# Side-chain changes in a minibinder against a hemerythrin-like protein

The target is a hemerythrin-like domain-containing protein from Bacillales, and the sequence used here may be just one domain of it. Its binding site is mostly helical, with leucines and a valine set among many charged side chains, chiefly glutamates.

Target sequence: MSGPALRHKSSHASIHEAALNEARELTELLDELLRKEELDKALETAYVTLEHWETRTLKHAESEEEGLYKEIANASPELQDEITALIRDHALLRELVAQIKELLANEGACKEVVQRFYALIIVDELHNHLEETVLPEE

Starting minibinder, 63 residues: MSAETALVLRVHAQIKNDSIPISAVRADMEATIKGTDFTPLQADTIRQIFEILKKKREERLAQ

The two are predicted to dock like this:
């Protein structure tokens, strides 16, 4: 195993699956608190969920762009289109996070925040599927 | 990562492990709340999250 950035298909998939499962559960908790009209607790839960995305997924995304993706593109120039698409996926995740931050500041915990957390999950699932096609086998 | 987020994720991980009794998860959560300077809202939120997760586990295991 080459280092702290996950570089191989099976290890990378396992870490991403764990992070997505956590994000899914946090989003379900947020949605349930909203349905129960526990608005103060829903707001706390929304910020917990946002921090989880920023510290688990987006920080990992920065590391991939600065390291792993450059290495793959250099070693396999025929994969450049895939690498470009993977970087675009990360930009979408960052845009959704920015929109959630704006909604939380202006509206608090609301349905539109939940919708964007689910959008993050879907984009990240599609992103991880494509990423697995470019990662080396172990 | 904030202490609040870390405890929420730890409670989630422990609840998902069926080998860990719910009473042990609750005891660990309450000890951490006692030892951490959470606001009342943060502590109450973590406790409500625990109760929701506990209920989901109980319903799943009862099937």
């Amino acid at each position: 195993m080459s280092g702290p950035a996950l570089r191989h298909k099976s290890s990378h998939a396992s870490i991403h699956e764990a992070a997505l499962n956590e994000a899914r559960e946090l989003t379900e908790l947020l949605d349930e608190l909203l349905r129960k009209e526990e608005l103060d607790k829903a707001l706390e839960t929304a910020y917990v969920t946002l921090e989880h995305w920023e510290t688990r997924t987006l920080k990992h995304a920065e590391s991939e762009e600065e390291g792993l993706y450059k290495e793959i593109a250099n070693a396999s120039p025929e994969l450049q289109d895939e690498i470009t698409a993977l970087i675009r996926d990360h930009a979408l995740l960052r845009e959704l996070v920015a929109q959630i931050k704006e909604l939380l500041a202006n509206e608090g915990a609301c349905k539109e925040v939940v919708q964007r957390f689910y959008a993050l999950i879907i984009v990240d699932e599609l992103h991880n599927h494509l990423e697995e096609t470019v990662l080396p086998e172990e | 990562m904030s202490a609040e987020t870390a405890l929420v994720l730890r409670v989630h991980a422990q609840i998902k492990n069926d080998s860990i009794p719910i009473s042990a998860v609750r005891a660990d959560m309450e000890a951490t709340i006692k030892g951490t300077d959470f606001t009342p809202l943060q502590a109450d939120t973590i406790r409500q999250i625990f109760e929701i997760l506990k209920k989901k586990r109980e319903e799943r295991l009862a099937q």

The structures and binding effects described here may be plausible, but all are predictions and none has been measured.

Binder helix 1 lies against target E22, E25, V48, E51 and H52, while helix 3 runs along target L29, E32, L33, K41 and E44. Each mutant carries one change and is compared with the parent, the best design so far. Changes always refer to binder residues.

## M1→E

Glutamate at the binder's N-terminus is predicted to be strongly damaging. M1 sits in a loop and only grazes target E51 and T55, whereas the new glutamate lies against E51. Bringing two carboxylates together probably costs more than the closer contact gains.

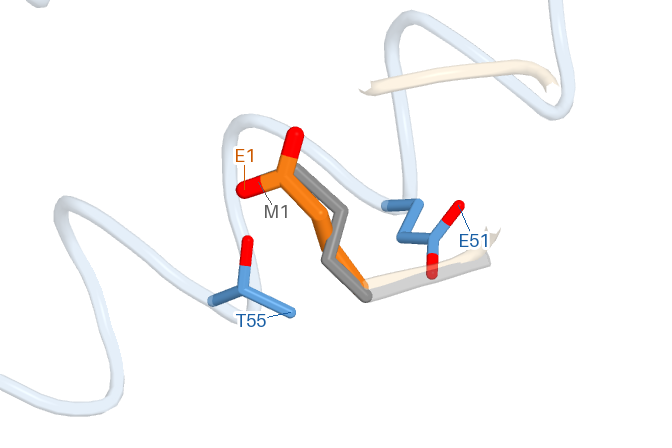
M1→E near target E51 and T55, with the old side chain in gray, the new one in orange and target residues in blue. These views use one predicted model apiece and draw its polar contacts as dashes; the text goes by what most predictions agree on, which may be fewer bonds.

## L41→T

This helix 3 mutant scores far below the parent. Leucine rests against target D40 and E44, and the shorter threonine reaches only E44. Threonine is also a poorer helix former, but the contacts alone do not account for so large a drop.

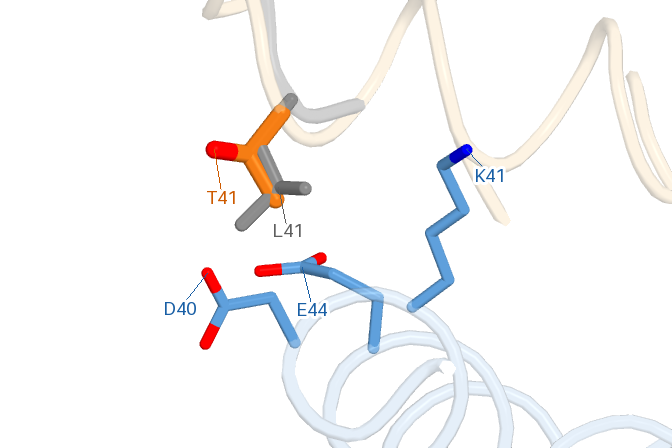
L41→T beside target D40, K41 and E44.

## T45→W

A turn further along helix 3, tryptophan is predicted to be highly deleterious. Binder T45 fits against target K41 and E44, but the mutant cannot be placed on the target with confidence. The indole ring may be too large for the space between the helices.

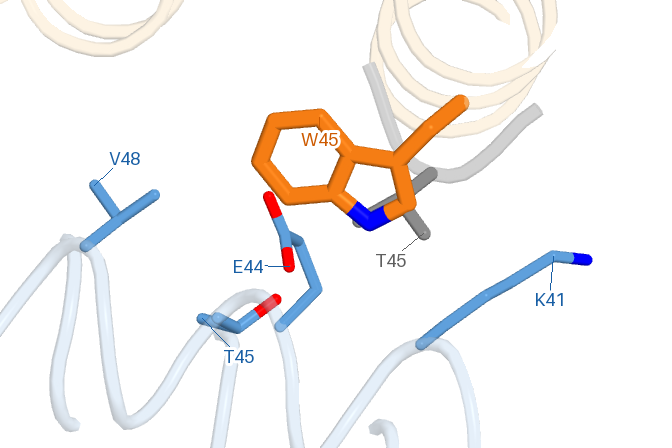
Binder T45→W with target K41, E44, T45 and V48.

## T5→F

Phenylalanine at position 5 in helix 1 also scores far below the parent. T5 touches target V48 and E51 and hydrogen-bonds to the latter. No reliable binding arrangement emerges for the mutant, plausibly because the ring crowds a spot that suits a small side chain.

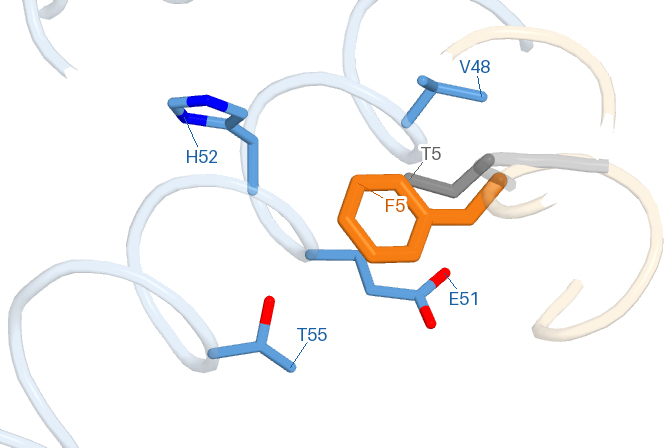
T5→F with target V48, E51, H52 and T55.

## E4→I

Isoleucine at position 4 is predicted to be beneficial. The original glutamate touches target V48 but holds its negative charge close to target E44. Isoleucine keeps the V48 contact without that charge, so the gain likely comes from relieving repulsion and giving the valine a nonpolar partner. E4→I is carried forward into the parent.

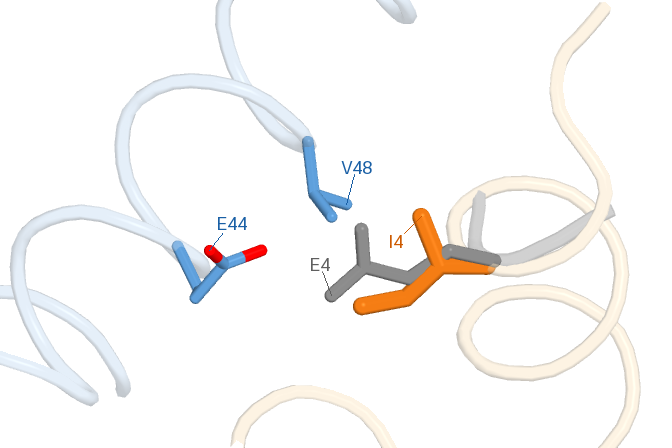
E4→I beside target E44 and V48.

## L41→Y

Tyrosine at position 41 is predicted to be severely damaging. Where leucine lies against target D40 and E44, the mutant yields no dependable model of the complex. A rigid aromatic ring may be hard to accommodate here, although there are no trustworthy contacts to confirm it.

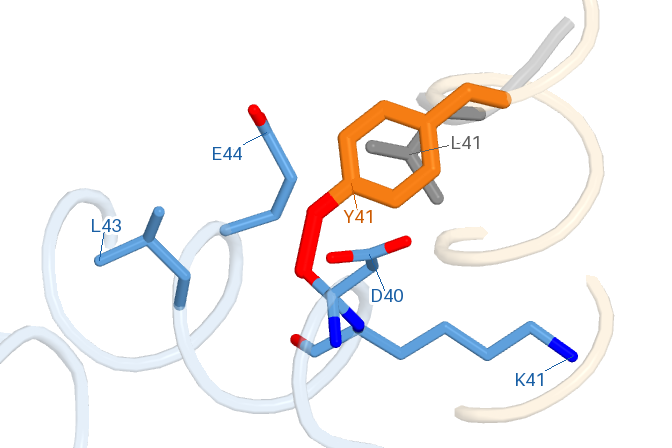
L41→Y with target D40, K41, L43 and E44.

## H12→I

This helix 1 change is predicted to be advantageous. Histidine contacts target E22 and E25. Isoleucine keeps E25, gives up E22 and reaches target L26 and L29, while binder L9 also comes into contact with L26.

Histidine can look like a natural partner for glutamates, but the leucines beside them offer a hydrophobic surface, and covering it probably explains the gain. H12→I joins E4→I in the parent.

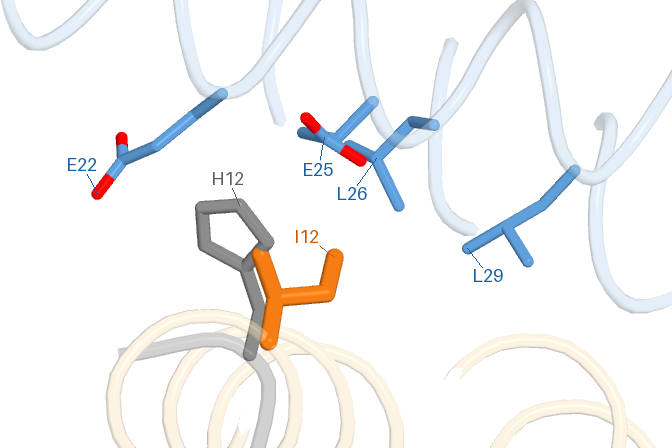
H12→I among target E22, E25, L26 and L29.

## Q42→L

With leucine at position 42 of helix 3, the mutant scores far below the parent. The glutamine merely brushes target E44, yet replacing it leaves the binder's placement uncertain. So faint a contact does not explain the result.

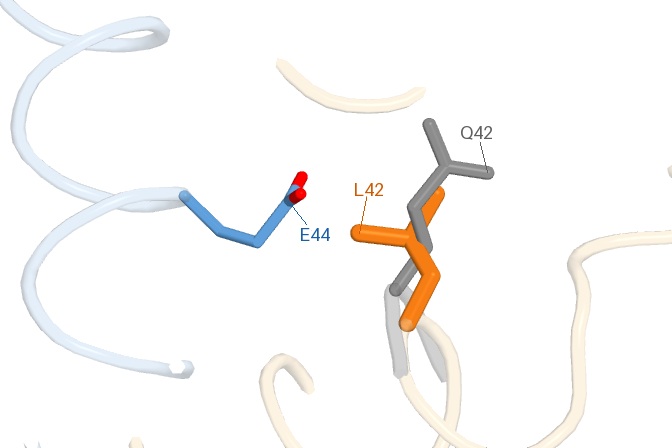
Q42→L near target E44, in an overlay of mutant and parent.

## I12→M

Methionine at position 12 is predicted to be neutral. Like isoleucine, it contacts target E25 and L26, but it touches E22 in place of L29. Binder L9 loses its contact with L26, and binder K56 its salt bridge to target E28. Either nonpolar side chain seems to serve, perhaps because both reach L26. The parent keeps isoleucine.

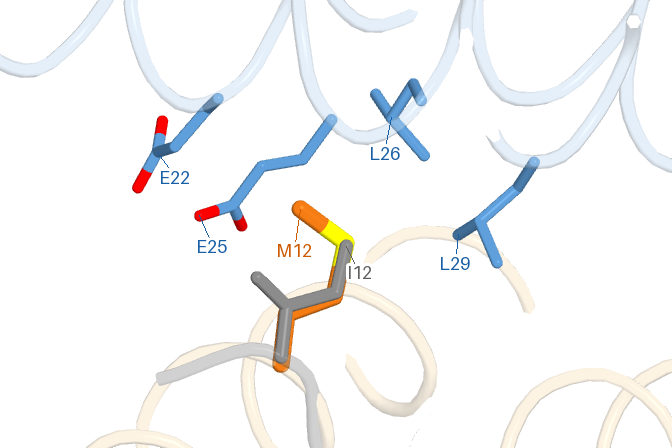
I12→M among target E22, E25, L26 and L29.

## I49→R

Arginine in the middle of helix 3 is predicted to be strongly deleterious. I49 sits against target L29, and the mutant has no well-defined position on the target. A long, charged side chain is probably ill suited to this leucine-rich patch, however acidic the surroundings are.

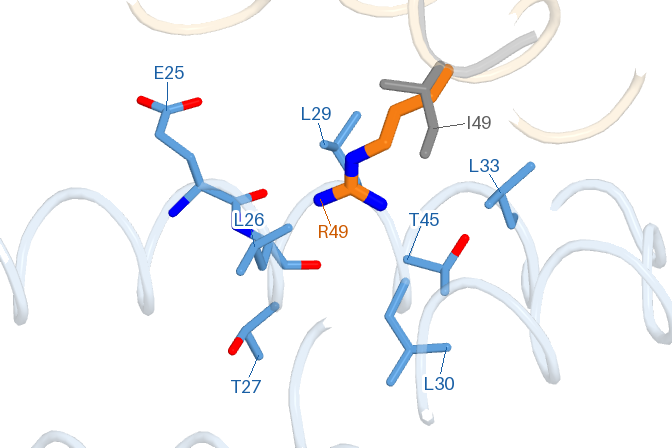
I49→R near target L26, L29, L30 and L33, in an overlay of mutant and parent.

## I49→M

Methionine at the same position is predicted to be tolerated. It retains target L29 and extends to target T45. In helix 1, however, binder V8, L9 and I12 lose their contacts with target V48, L26 and L29, respectively. The gain and losses may offset one another, and I49 stays.

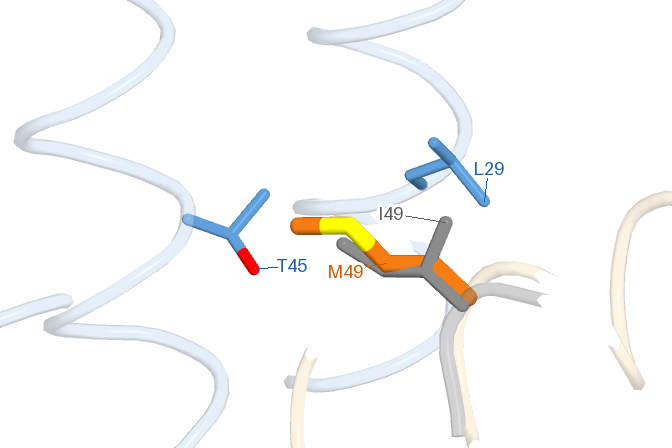
I49→M with target L29 and T45.

## T5→V

The valine mutant scores level with the parent. Valine has nearly the shape of threonine and still touches target V48 and E51, but cannot make the side-chain hydrogen bond to E51. Taken with the phenylalanine result, this suggests that size matters more here than the hydroxyl. T5 is retained.

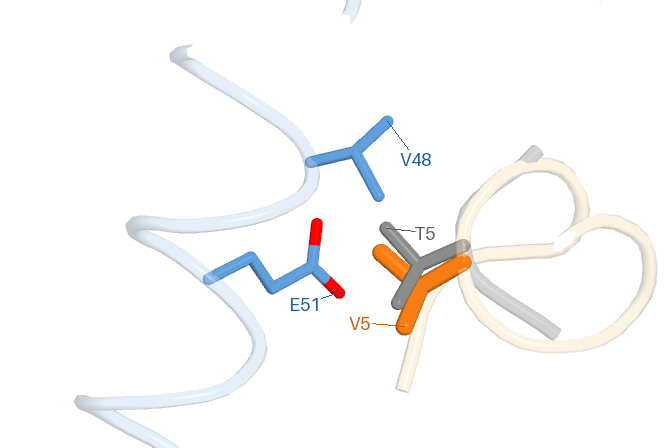
T5→V beside target V48 and E51.

## I52→L

Exchanging isoleucine for its isomer in helix 3 is predicted to be neutral. Both contact target L29, E32 and L33, so either branching pattern appears to cover this patch. Binder L9 slips away from target L26, and binder I12 from L29, at no evident net cost. The parent is unchanged.

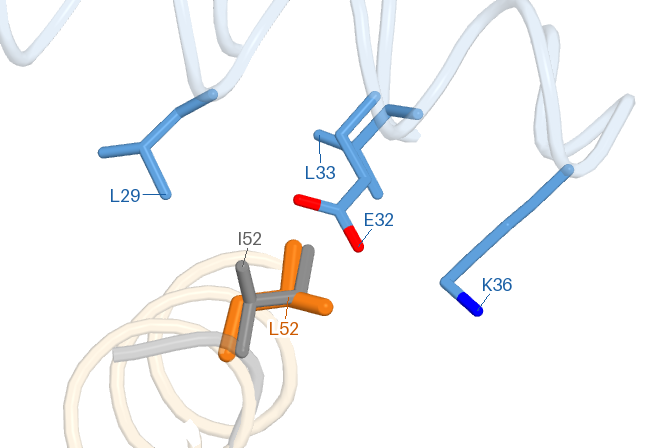
I52→L with target L29, E32, L33 and K36.

## K56→R

Arginine late in helix 3 scores about the same as the parent. Lysine forms a salt bridge with target E28. Arginine keeps it, adds one to target E32 and hydrogen-bonds to the E28 backbone, but also approaches the positive charge of target R35. That repulsion may cancel the extra polar interactions, and K56 stays.

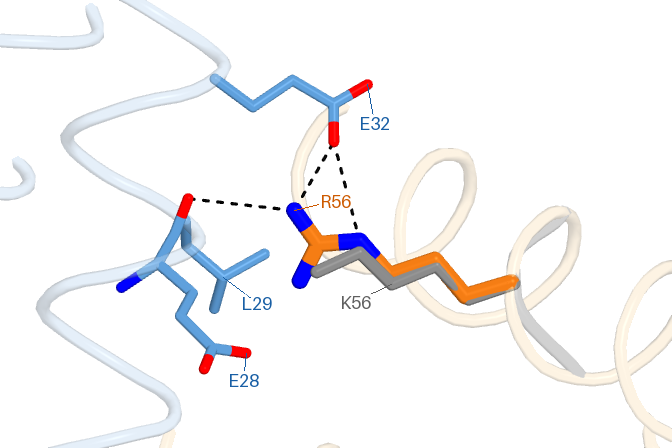
K56→R with target E28, L29 and E32.

## L41→Y with I12 present

On the parent that now carries I12, tyrosine at position 41 is predicted to be damaging, though less severely than before. It makes no persistent contact with the target, giving up leucine's contacts with D40 and E44. Binder Q48 also loses its contact with target E38 and its hydrogen bond to target K41, which suggests that the ring disturbs this end of the interface.

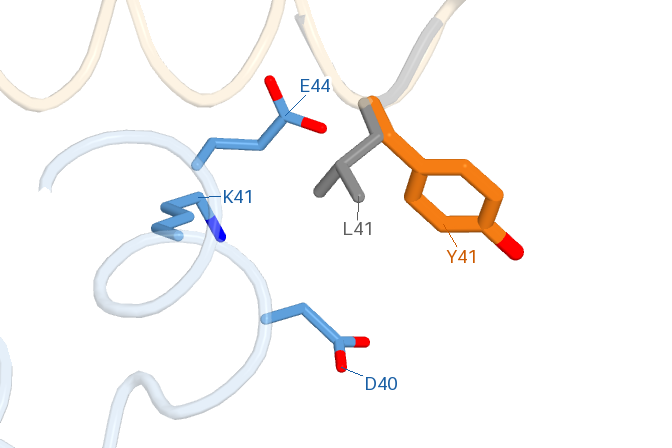
L41→Y beside target D40, K41 and E44.

## L41→D

Aspartate at position 41 is predicted to be tolerated. It has no lasting contact with target D40, E44 or any other target residue. Binder Q48 loses its hydrogen bond to target K41, while binder I4 gains contact with E44.

The leucine's contacts therefore seem dispensable in this parent, so their loss cannot by itself explain the threonine and tyrosine results. The change is not carried forward.

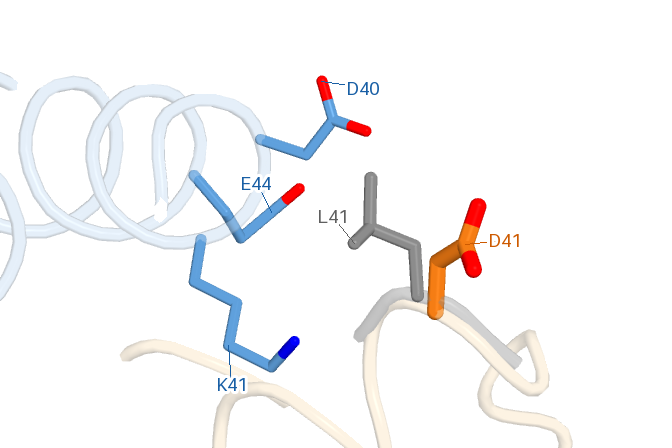
L41→D beside target D40, K41 and E44.

## T45→V

Valine at binder position 45 is predicted to be neutral. It rests against target K41 and E44 just as threonine does. As at position 5, a compact shape appears to count for more than the hydroxyl. The parent keeps threonine.

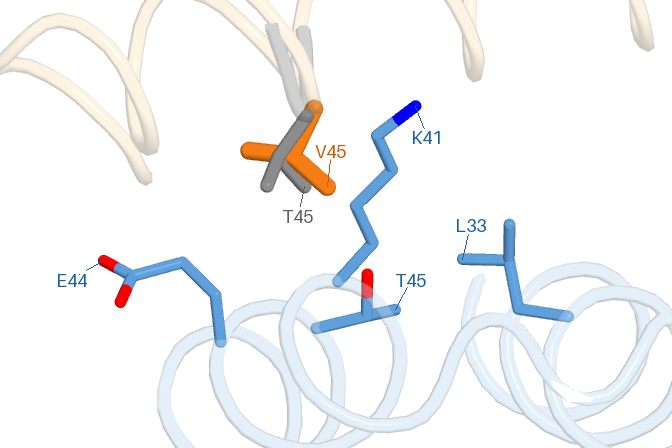
Binder T45→V with target L33, K41, E44 and T45.

## L41→I

The isoleucine mutant scores on a par with the parent, preserving leucine's contacts with target D40 and E44. Isoleucine branches at the β-carbon as threonine does, so branching alone is unlikely to explain threonine's result, although that was obtained on an earlier parent. L41 stays.

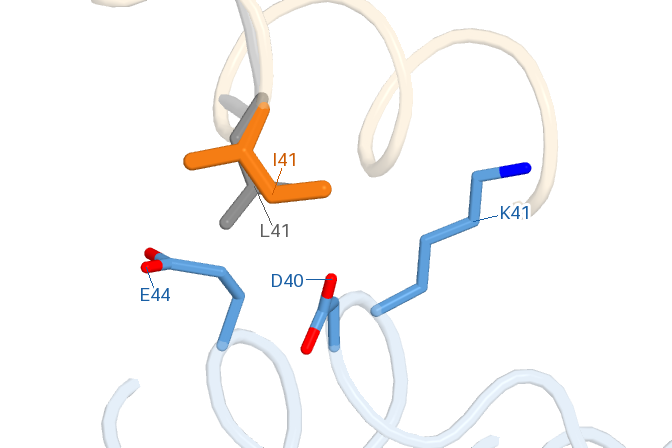
L41→I beside target D40, K41 and E44.

## T45→Y

Tyrosine at binder position 45 is predicted to be highly damaging. Threonine contacts target K41 and E44, but the mutant binder settles in a different place, with tyrosine against target R88, L92 and L126. As with tryptophan, the original site probably lacks room for the ring.

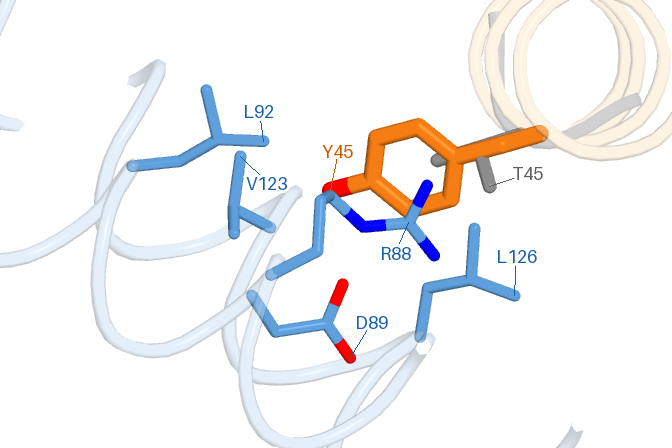
Binder T45→Y with target R88, D89, L92, V123 and L126, in an overlay of mutant and parent.

## The resulting design

The best design carries E4→I and H12→I. It scores far above the starting minibinder, and its interface is predicted with confidence.

Final sequence: MSAITALVLRVIAQIKNDSIPISAVRADMEATIKGTDFTPLQADTIRQIFEILKKKREERLAQ

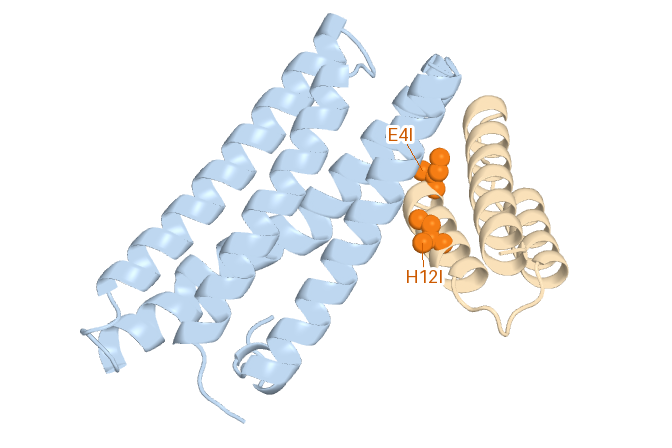
The final complex, with the target in pale blue, the binder in pale orange and the side chains that differ from the start as orange spheres.

## What this target wants from a binder

The predictions favor nonpolar side chains over the target's hydrophobic patches. Binder L9, I12, I49, I52 and L53 together cover target L26, L29 and L33, while I4, T5 and V8 meet target V48. Isoleucine is preferred to glutamate at position 4 and to histidine at 12. Methionine is tolerated at 12 or 49, and leucine at 52.

Binder positions 5 and 45 call for compact side chains, either threonine or valine. Position 41 accepts leucine, isoleucine or aspartate, but fares poorly with threonine or tyrosine.

Polar contacts complete the modelled interface. Binder S2 and T5 hydrogen-bond to target E51, and Q48 to target K41, while binder K16 and K56 form salt bridges with target E25 and E28. Arginine serves about as well as lysine at 56.

The predictions argue against glutamate at binder positions 1 and 4, where it approaches target acids, against aromatic rings at 5, 41 and 45, and against arginine at 49. They also favor keeping Q42 over leucine, for reasons its contacts do not reveal.